# An antibody Fv against a Sphingobium gamma-glutamylcyclotransferase family protein

The surface this antibody covers is a patchwork of loops and short helices on a gamma-glutamylcyclotransferase family protein from Sphingobium. Acidic and aromatic side chains lie under the light chain (VL), while the heavy chain (VH) faces lysines and an arginine. Every structure and binding outcome here is computed, and none is measured.

Target: MNRDREACPLPDPTPIFVYGTLRPGDVGFIEAGLEGRVALLGPACVRGTLYDLGDYPGAVLGGTGLIVGELLRPLDDALLAILDGYELYDPVDEKRSEYLRLRVTIVDANLSAWIYAYNHSLKGVPIIPGGDWRLFRLASL

Starting design: VH: QVQLQQSGPELVKPGVSVKISCKASGYDITDDPMYWVKQRPGQGLEWIGWIDPDDGDTKYNEKFKGKATLTADTSSSTASMQLSSLTSEDSAVYFCARRQIMRFDYWGQGTSVTVSS VL: DIVLTQSPASLAVSLGQRATISCRASESPPFEKNYIYNWYQQKPGQPPKLLIYRTSSLESGIPARFSGSGSRTDFTLTINPVEADDVATYYCQQDYKFLVTFGSGTKLEIK

This is the structural model for those sequences.
Amino acid sequence: MNRDREACPLPDPTPIFVYGTLRPGDVGFIEAGLEGRVALLGPACVRGTLYDLGDYPGAVLGGTGLIVGELLRPLDDALLAILDGYELYDPVDEKRSEYLRLRVTIVDANLSAWIYAYNHSLKGVPIIPGGDWRLFRLASL
Amino acid sequence: QVQLQQSGPELVKPGVSVKISCKASGYDITDDPMYWVKQRPGQGLEWIGWIDPDDGDTKYNEKFKGKATLTADTSSSTASMQLSSLTSEDSAVYFCARRQIMRFDYWGQGTSVTVSS
Amino acid sequence: DIVLTQSPASLAVSLGQRATISCRASESPPFEKNYIYNWYQQKPGQPPKLLIYRTSSLESGIPARFSGSGSRTDFTLTINPVEADDVATYYCQQDYKFLVTFGSGTKLEIK
Repeated sequence: MNRDREACPLPDPTPIFVYGTLRPGDVGFIEAGLEGRVALLGPACVRGTLYDLGDYPGAVLGGTGLIVGELLRPLDDALLAILDGYELYDPVDEKRSEYLRLRVTIVDANLSAWIYAYNHSLKGVPIIPGGDWRLFRLASL
Repeated sequence: QVQLQQSGPELVKPGVSVKISCKASGYDITDDPMYWVKQRPGQGLEWIGWIDPDDGDTKYNEKFKGKATLTADTSSSTASMQLSSLTSEDSAVYFCARRQIMRFDYWGQGTSVTVSS
Repeated sequence: DIVLTQSPASLAVSLGQRATISCRASESPPFEKNYIYNWYQQKPGQPPKLLIYRTSSLESGIPARFSGSGSRTDFTLTINPVEADDVATYYCQQDYKFLVTFGSGTKLEIK
């Protein structure tokens, strides 16, 4: 008996919190081919600080700030591997990963989700006030 | 305000080792990796390796494994590169550079190493 | 390893004219955001100086007559108009997961 299979072990499609270029309709969402491969669950926030890396943002979790985004439900088993490649997350070499895939609690919800949080120093990098990448980019036009 | 100050020129004989220092000021060297770059006279830029001063982790260009050894001393805010078993091929200017947010925003002034027989 | 090929190796441009320097990467990335391309200026006896980062972003303190563009494997540095102070060698540079590659360099002269 495989101890990994208790009673009826089904895939648990943990949702993914997206806050940057992977938000629906953004360049990363399109480039990673997410159309038709996720279900949009709706808007959400997490506790953290959002930083402006130029063409894309980086999140640092914790504290009292808010990061604005959406929850996506993966519709197939290969989706996380694609997103890991997009975010340069390598579980065997986390130190050299650009982002880390971490668990995060959704604000005002009894819900845990995956997030890609930035893995390197952000000293001197501008903070995005209000934690909303989409609004920040629109204001920068 | 950020400055990388390198040690002075070296004139040495083949077969010896030299140590080039790079002293950082205006920021905490544990915040960003330090890279080392070689430039032979009249030639382009060649990456040697990098060090993370926070934990001493290093990565070397395969061409320079066994040639270069990178260290850092956070108490003196200094990164160093030792070049071993010098030959005429090692005659070059060597730069340290800070990598911040995927680019080299500050460079040392360069250290000339001349290996003469 | 990525190879960055710059062209031309040297060019001579009249003052007030446009200079265009190309950088070509040997491989196309699966996701463009994963590969960062920067441009540096180097004058004799000096270290390189950052001009452009992330393909098209102008570094603070660099004149707006410098600009960058490109995507995938083909990147361009444009200097318009060329001034006497621009005599230098220009390098493209790629950053991928802390691994760095420099282009072969382009020497700019005033004709």

Numbering runs sequentially along each chain, without an antibody numbering scheme. Binder residues carry VH or VL, and bare residues belong to the target. Each variant is compared with the parent sequence, the best design up to that point.

## CDR-L1 and the heavy-chain rim

How does VH D31Y + VL N34T compare with the parent sequence? It is predicted to underperform. VH D31 forms a salt bridge with K123, whereas tyrosine only grazes S121. Threonine at VL 34 still rests against L88 but lacks the asparagine's hydrogen bond to the G85 backbone. Either polar loss could be responsible.

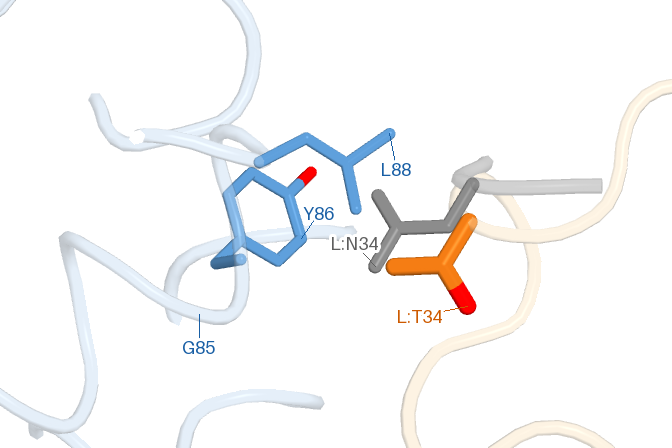
VL N34T beside G85, Y86 and L88, with the old side chain gray, the new one orange and the target's residues blue. Dashes in these pictures mark polar contacts in a single prediction; the text follows the consensus of the predictions, so the two can differ.

Does VL K33F + VL F98H compromise recognition of the target? Yes, in the prediction it does, and the pose shifts. VL K33 lies against Y56 and Y86, hydrogen-bonds to the Y86 backbone and pairs with E87. Phenylalanine offers only packing, against A32, G85 and Y86. Histidine at VL 98 gains a bond to the R96 backbone but gives up contact with H120.

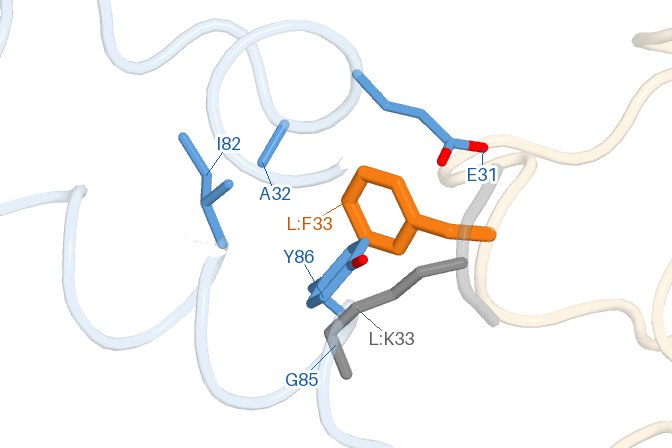
VL K33F near A32, G85 and Y86, with the old binder laid onto the new pose.

How does VH M102K + VL N34H alter recognition? Predicted recognition improves, and this variant becomes the parent sequence. In CDR-H3, methionine merely leans on E98, while lysine forms a salt bridge with it and a hydrogen bond to Y56. The histidine keeps the G85 bond and L88 contact, and adds packing and a backbone bond at Y86. Both mutations look like better chemical matches, though their shares cannot be separated.

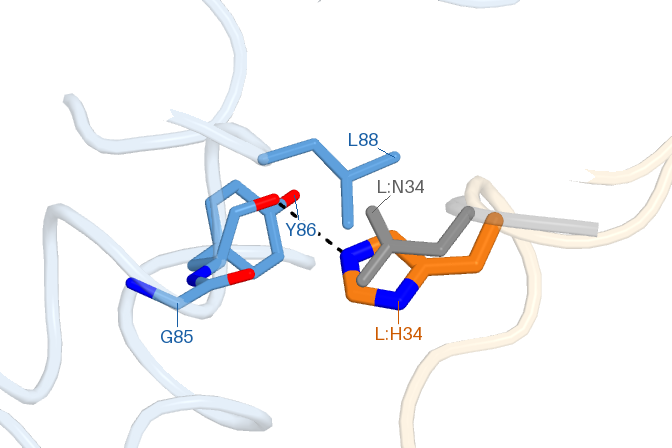
VL N34H with G85, Y86 and L88.

How does VL K33P + VL H34T measure up? It is expected to fall far short. The model cannot place this binder reliably, so no new contacts can be read. The mutations remove the partner of E87 and the ring bonded to G85 and Y86, and proline may also distort the loop.

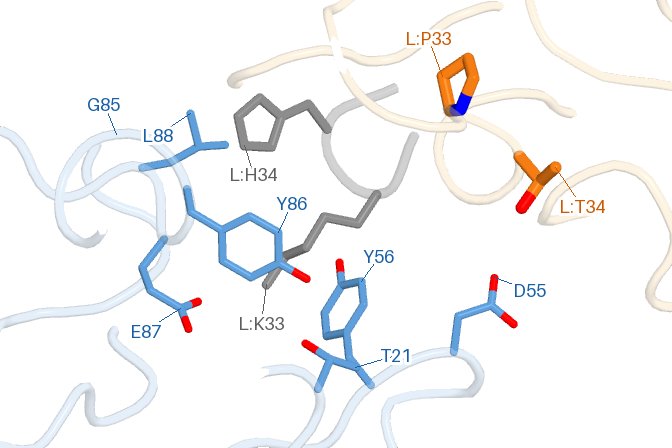
VL K33P + VL H34T near Y56, Y86, E87 and L88, with the variant laid onto the parent's pose.

## The light-chain face, from D55 to L88

Does VL R54K + VL K97V weaken recognition? Yes, the predicted loss is large. VL R54, in CDR-L2, now lies against G54 and forms a salt bridge with D55. Lysine keeps the charge but bonds to the L53 backbone instead, which suggests that arginine's reach and shape matter. Valine at VL 97 touches L88, as lysine does.

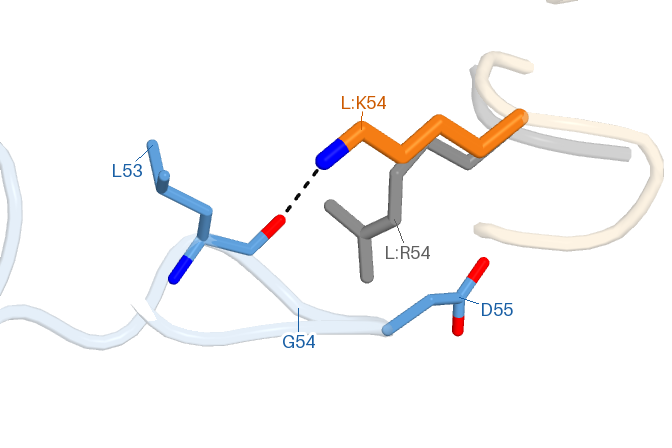
VL R54K beside L53, G54 and D55.

What does VL F31I + VL K97R do to recognition? It worsens in the model. The phenylalanine spans E31 and Y86, but the smaller isoleucine reaches only Y86. Arginine preserves the L88 contact, so reduced packing at VL 31 is the more visible explanation.

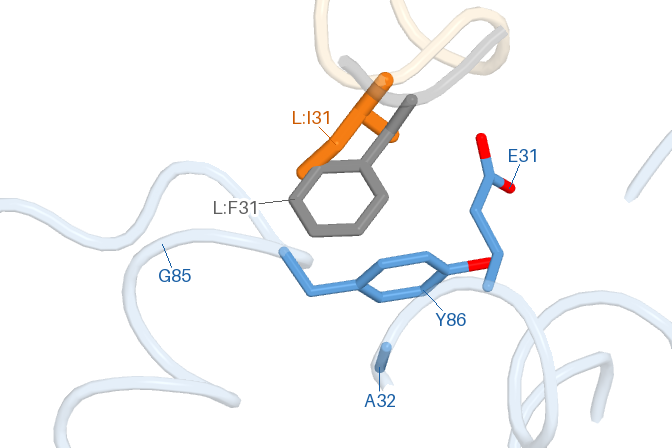
VL F31I with E31, A32, G85 and Y86.

How does VL F31I + VL K33L fare against the parent sequence? It is predicted to do far worse. Isoleucine again misses E31. Leucine turns toward T21 and D55, abandoning Y56, Y86 and the salt bridge to E87. The drop is steeper than in the previous variant, which shares VL F31I, and this points toward the missing lysine.

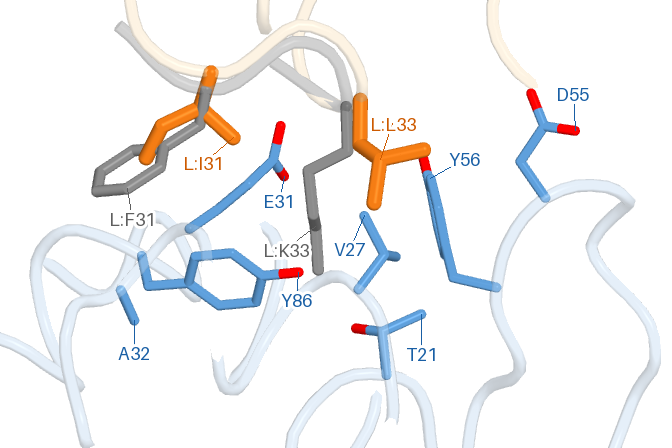
VL K33L + VL F31I among T21, E31, D55, Y56 and Y86.

Does VL K33F + VL H34Y compromise recognition? Yes, severely, according to the prediction. Phenylalanine packs against T21, Y56 and Y86. Tyrosine loses the G85 bond but touches Y56, L88 and Y99 and hydrogen-bonds to E87 and the Y86 backbone. This broader contact apparently cannot replace a positive charge beside E87.

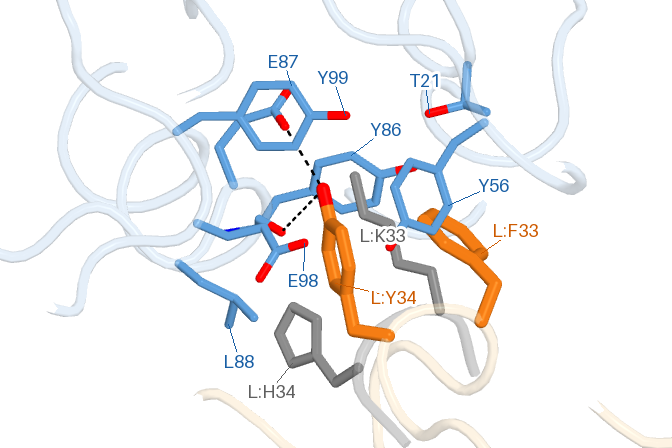
VL H34Y + VL K33F near Y56, Y86, E87, L88 and Y99.

How does VH D31Y + VL R54D change recognition? Computed recognition becomes much poorer. Tyrosine stays against K123 and gains a backbone bond to S121, but cannot form a salt bridge. Aspartate at VL 54 bonds to the D55 backbone, yet sets one negative charge beside another, probably turning attraction into repulsion.

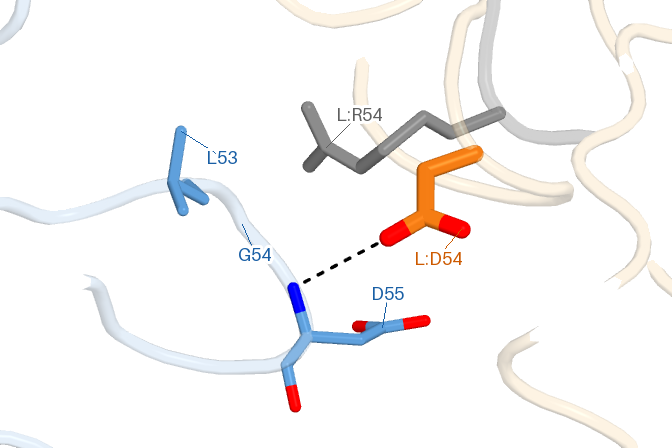
VL R54D next to L53, G54 and D55.

## Around K95, R96 and the H120 loop

How does VH Q100H + VL F98Y compare with the parent sequence? It is predicted to outperform it and is carried forward. Histidine keeps the glutamine's bond to the K123 backbone and adds packing against S121. In CDR-L3, phenylalanine only touches H120, whereas tyrosine hydrogen-bonds to it, rests on R96 and bonds to the R96 backbone. Both mutations plausibly help by combining a ring with a polar group. The gain comes even though VH D31 loses its salt bridge to K123.

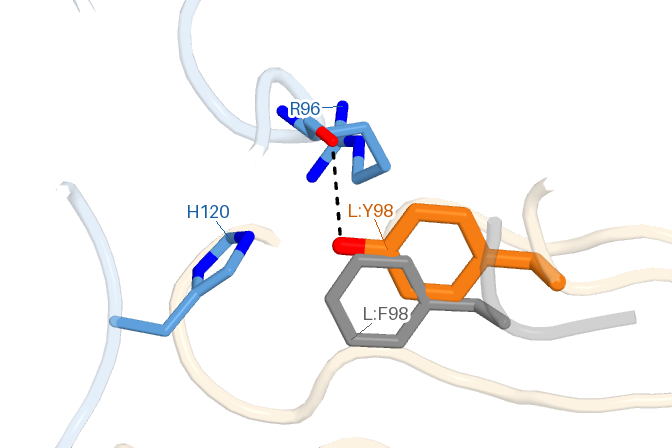
VL F98Y with R96 and H120.

Does VH P33D + VL S57N impair recognition? Yes, it is expected to. Proline has no stable target contact, and aspartate gains a salt bridge to R96. Neighboring aspartates change partners, however: VH D54 loses K95, and VH D55 moves from R96 to K95. The extra acid may simply compete for charges already served. Neither residue at VL 57 holds a contact.

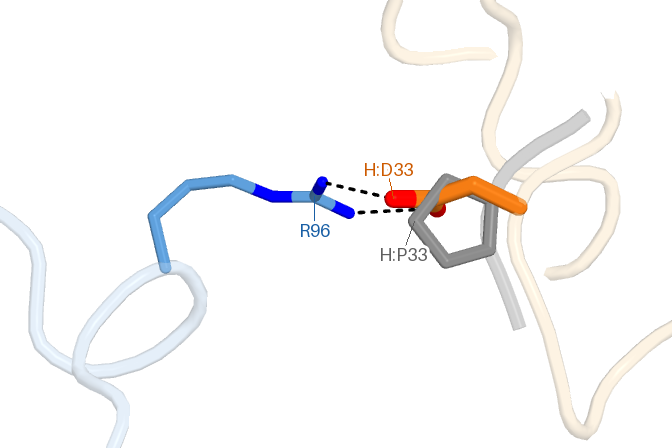
VH P33D and R96.

What happens to recognition with VH P33D + VH I101V? The model has it declining. The new aspartate again pairs with R96 while VH D54 loses K95. Valine, one carbon shorter than isoleucine, no longer reaches V125, so a hydrophobic contact disappears as well.

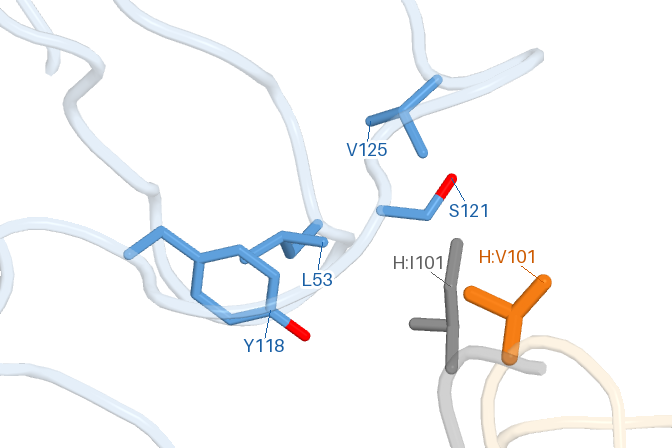
VH I101V near L53, Y118, S121 and V125.

How does VH D54H + VH D55Q stand against the parent sequence? It probably underperforms, as modelled. These CDR-H2 aspartates pair with K95 and R96 respectively. Histidine makes no lasting contact, glutamine offers K95 packing and a neutral hydrogen bond, and VH D52 also loses its salt bridges. The basic patch seems to need this acidic cluster.

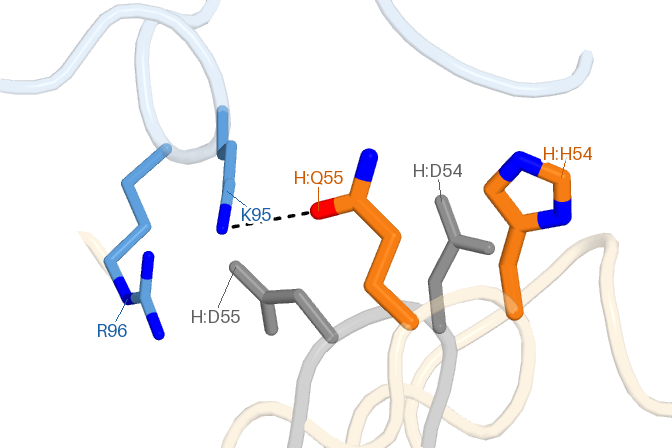
VH D55Q + VH D54H facing K95 and R96.

## CDR-L1 against the helices

Does VL E32F + VL K33P compromise recognition? Yes, the computed decline is large. Phenylalanine removes a like-charge pairing with E31 but scarcely reaches that residue. Proline still touches Y56 and Y86 without any charge for E87, and VL R54 loses its salt bridge to D55. Any relief from repulsion appears outweighed.

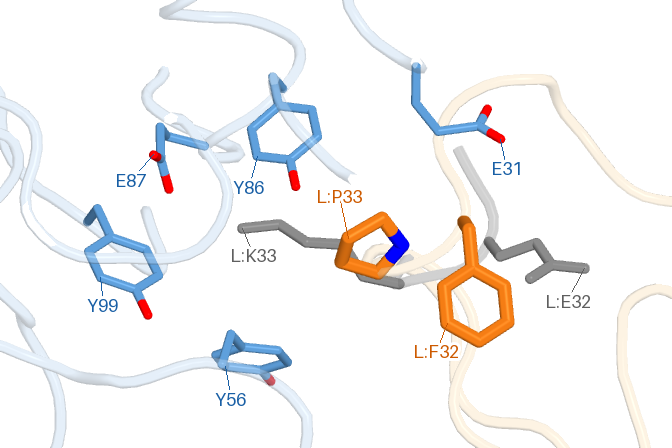
VL K33P + VL E32F near E31, Y56, Y86 and E87.

How does VL F31L + VL E32V alter recognition? It is predicted to worsen. Leucine retains the contacts with E31, A32 and Y86, and valine exchanges the like-charge pairing for packing on L88. These local changes do not explain the result, but the pose shifts and VH H100 loses S121 and K123, which may be the cost.

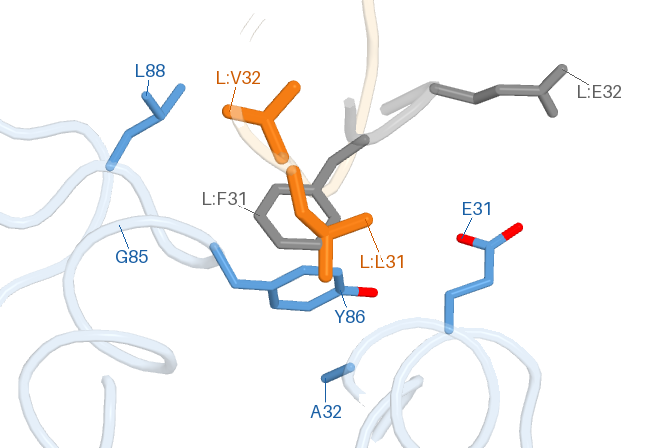
VL F31L + VL E32V with E31, A32, Y86 and L88.

How does VL K33P + VL Y98F compare with the parent sequence? It is expected to perform far worse. Proline keeps only Y56, losing Y86 and E87. Phenylalanine packs against R96 and H120, but without the hydroxyl both of the tyrosine's hydrogen bonds are gone. Both positions trade polar interactions for packing alone.

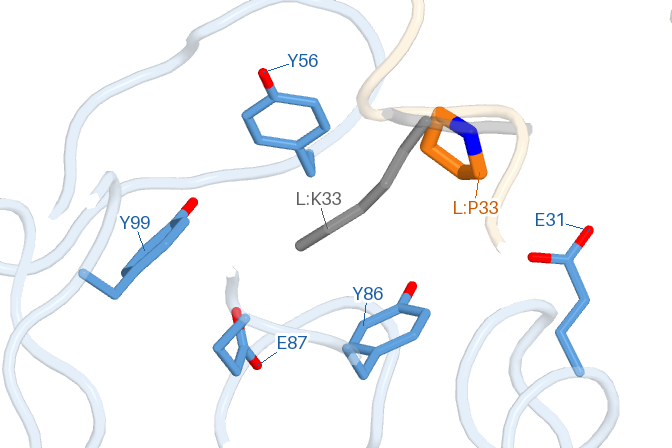
VL K33P beside Y56, Y86 and E87.

## The whole interface

The best design carries VH Q100H + VH M102K + VL N34H + VL F98Y. It is predicted to bind far better than the starting design, with a confidently modelled interface.

Final design: VH: QVQLQQSGPELVKPGVSVKISCKASGYDITDDPMYWVKQRPGQGLEWIGWIDPDDGDTKYNEKFKGKATLTADTSSSTASMQLSSLTSEDSAVYFCARRHIKRFDYWGQGTSVTVSS VL: DIVLTQSPASLAVSLGQRATISCRASESPPFEKHYIYNWYQQKPGQPPKLLIYRTSSLESGIPARFSGSGSRTDFTLTINPVEADDVATYYCQQDYKYLVTFGSGTKLEIK

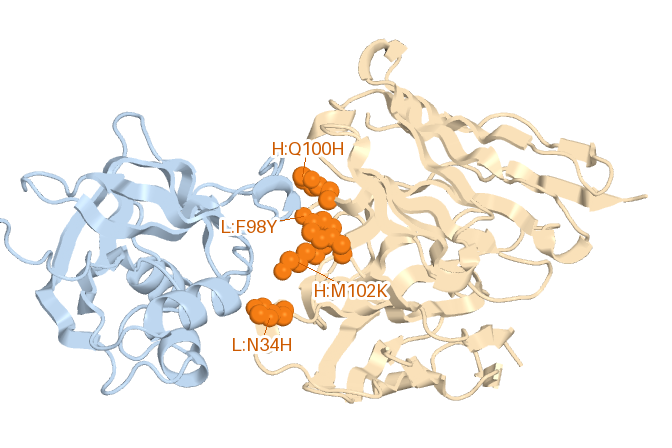
The final complex, with the target pale blue, the binder pale orange and side chains that differ from the start as orange spheres.

What does this target want from a binder? Since the mutations come in pairs, preferences at single positions are inferences. The predictions favor matched charges: lysine at VL 33 for E87, arginine at VL 54 for D55, lysine at VH 102 for E98, and the CDR-H2 aspartates for K95 and R96.

They also favor rings that can hydrogen-bond: histidine at VL 34 for Y86, histidine at VH 100 for S121 and K123, and tyrosine at VL 98 for R96 and H120. Phenylalanine at VL 31 and isoleucine at VH 101 supply packing against Y86 and V125 respectively, and VH W50 rests against R96.

They disfavor uncharged replacements at VL 33, an acid facing D55, neutralizing the CDR-H2 cluster, an extra aspartate at VH 33 and trimming the hydrophobic side chains. On this surface, added packing does not appear to make up for a lost, well-placed charge at VL 33.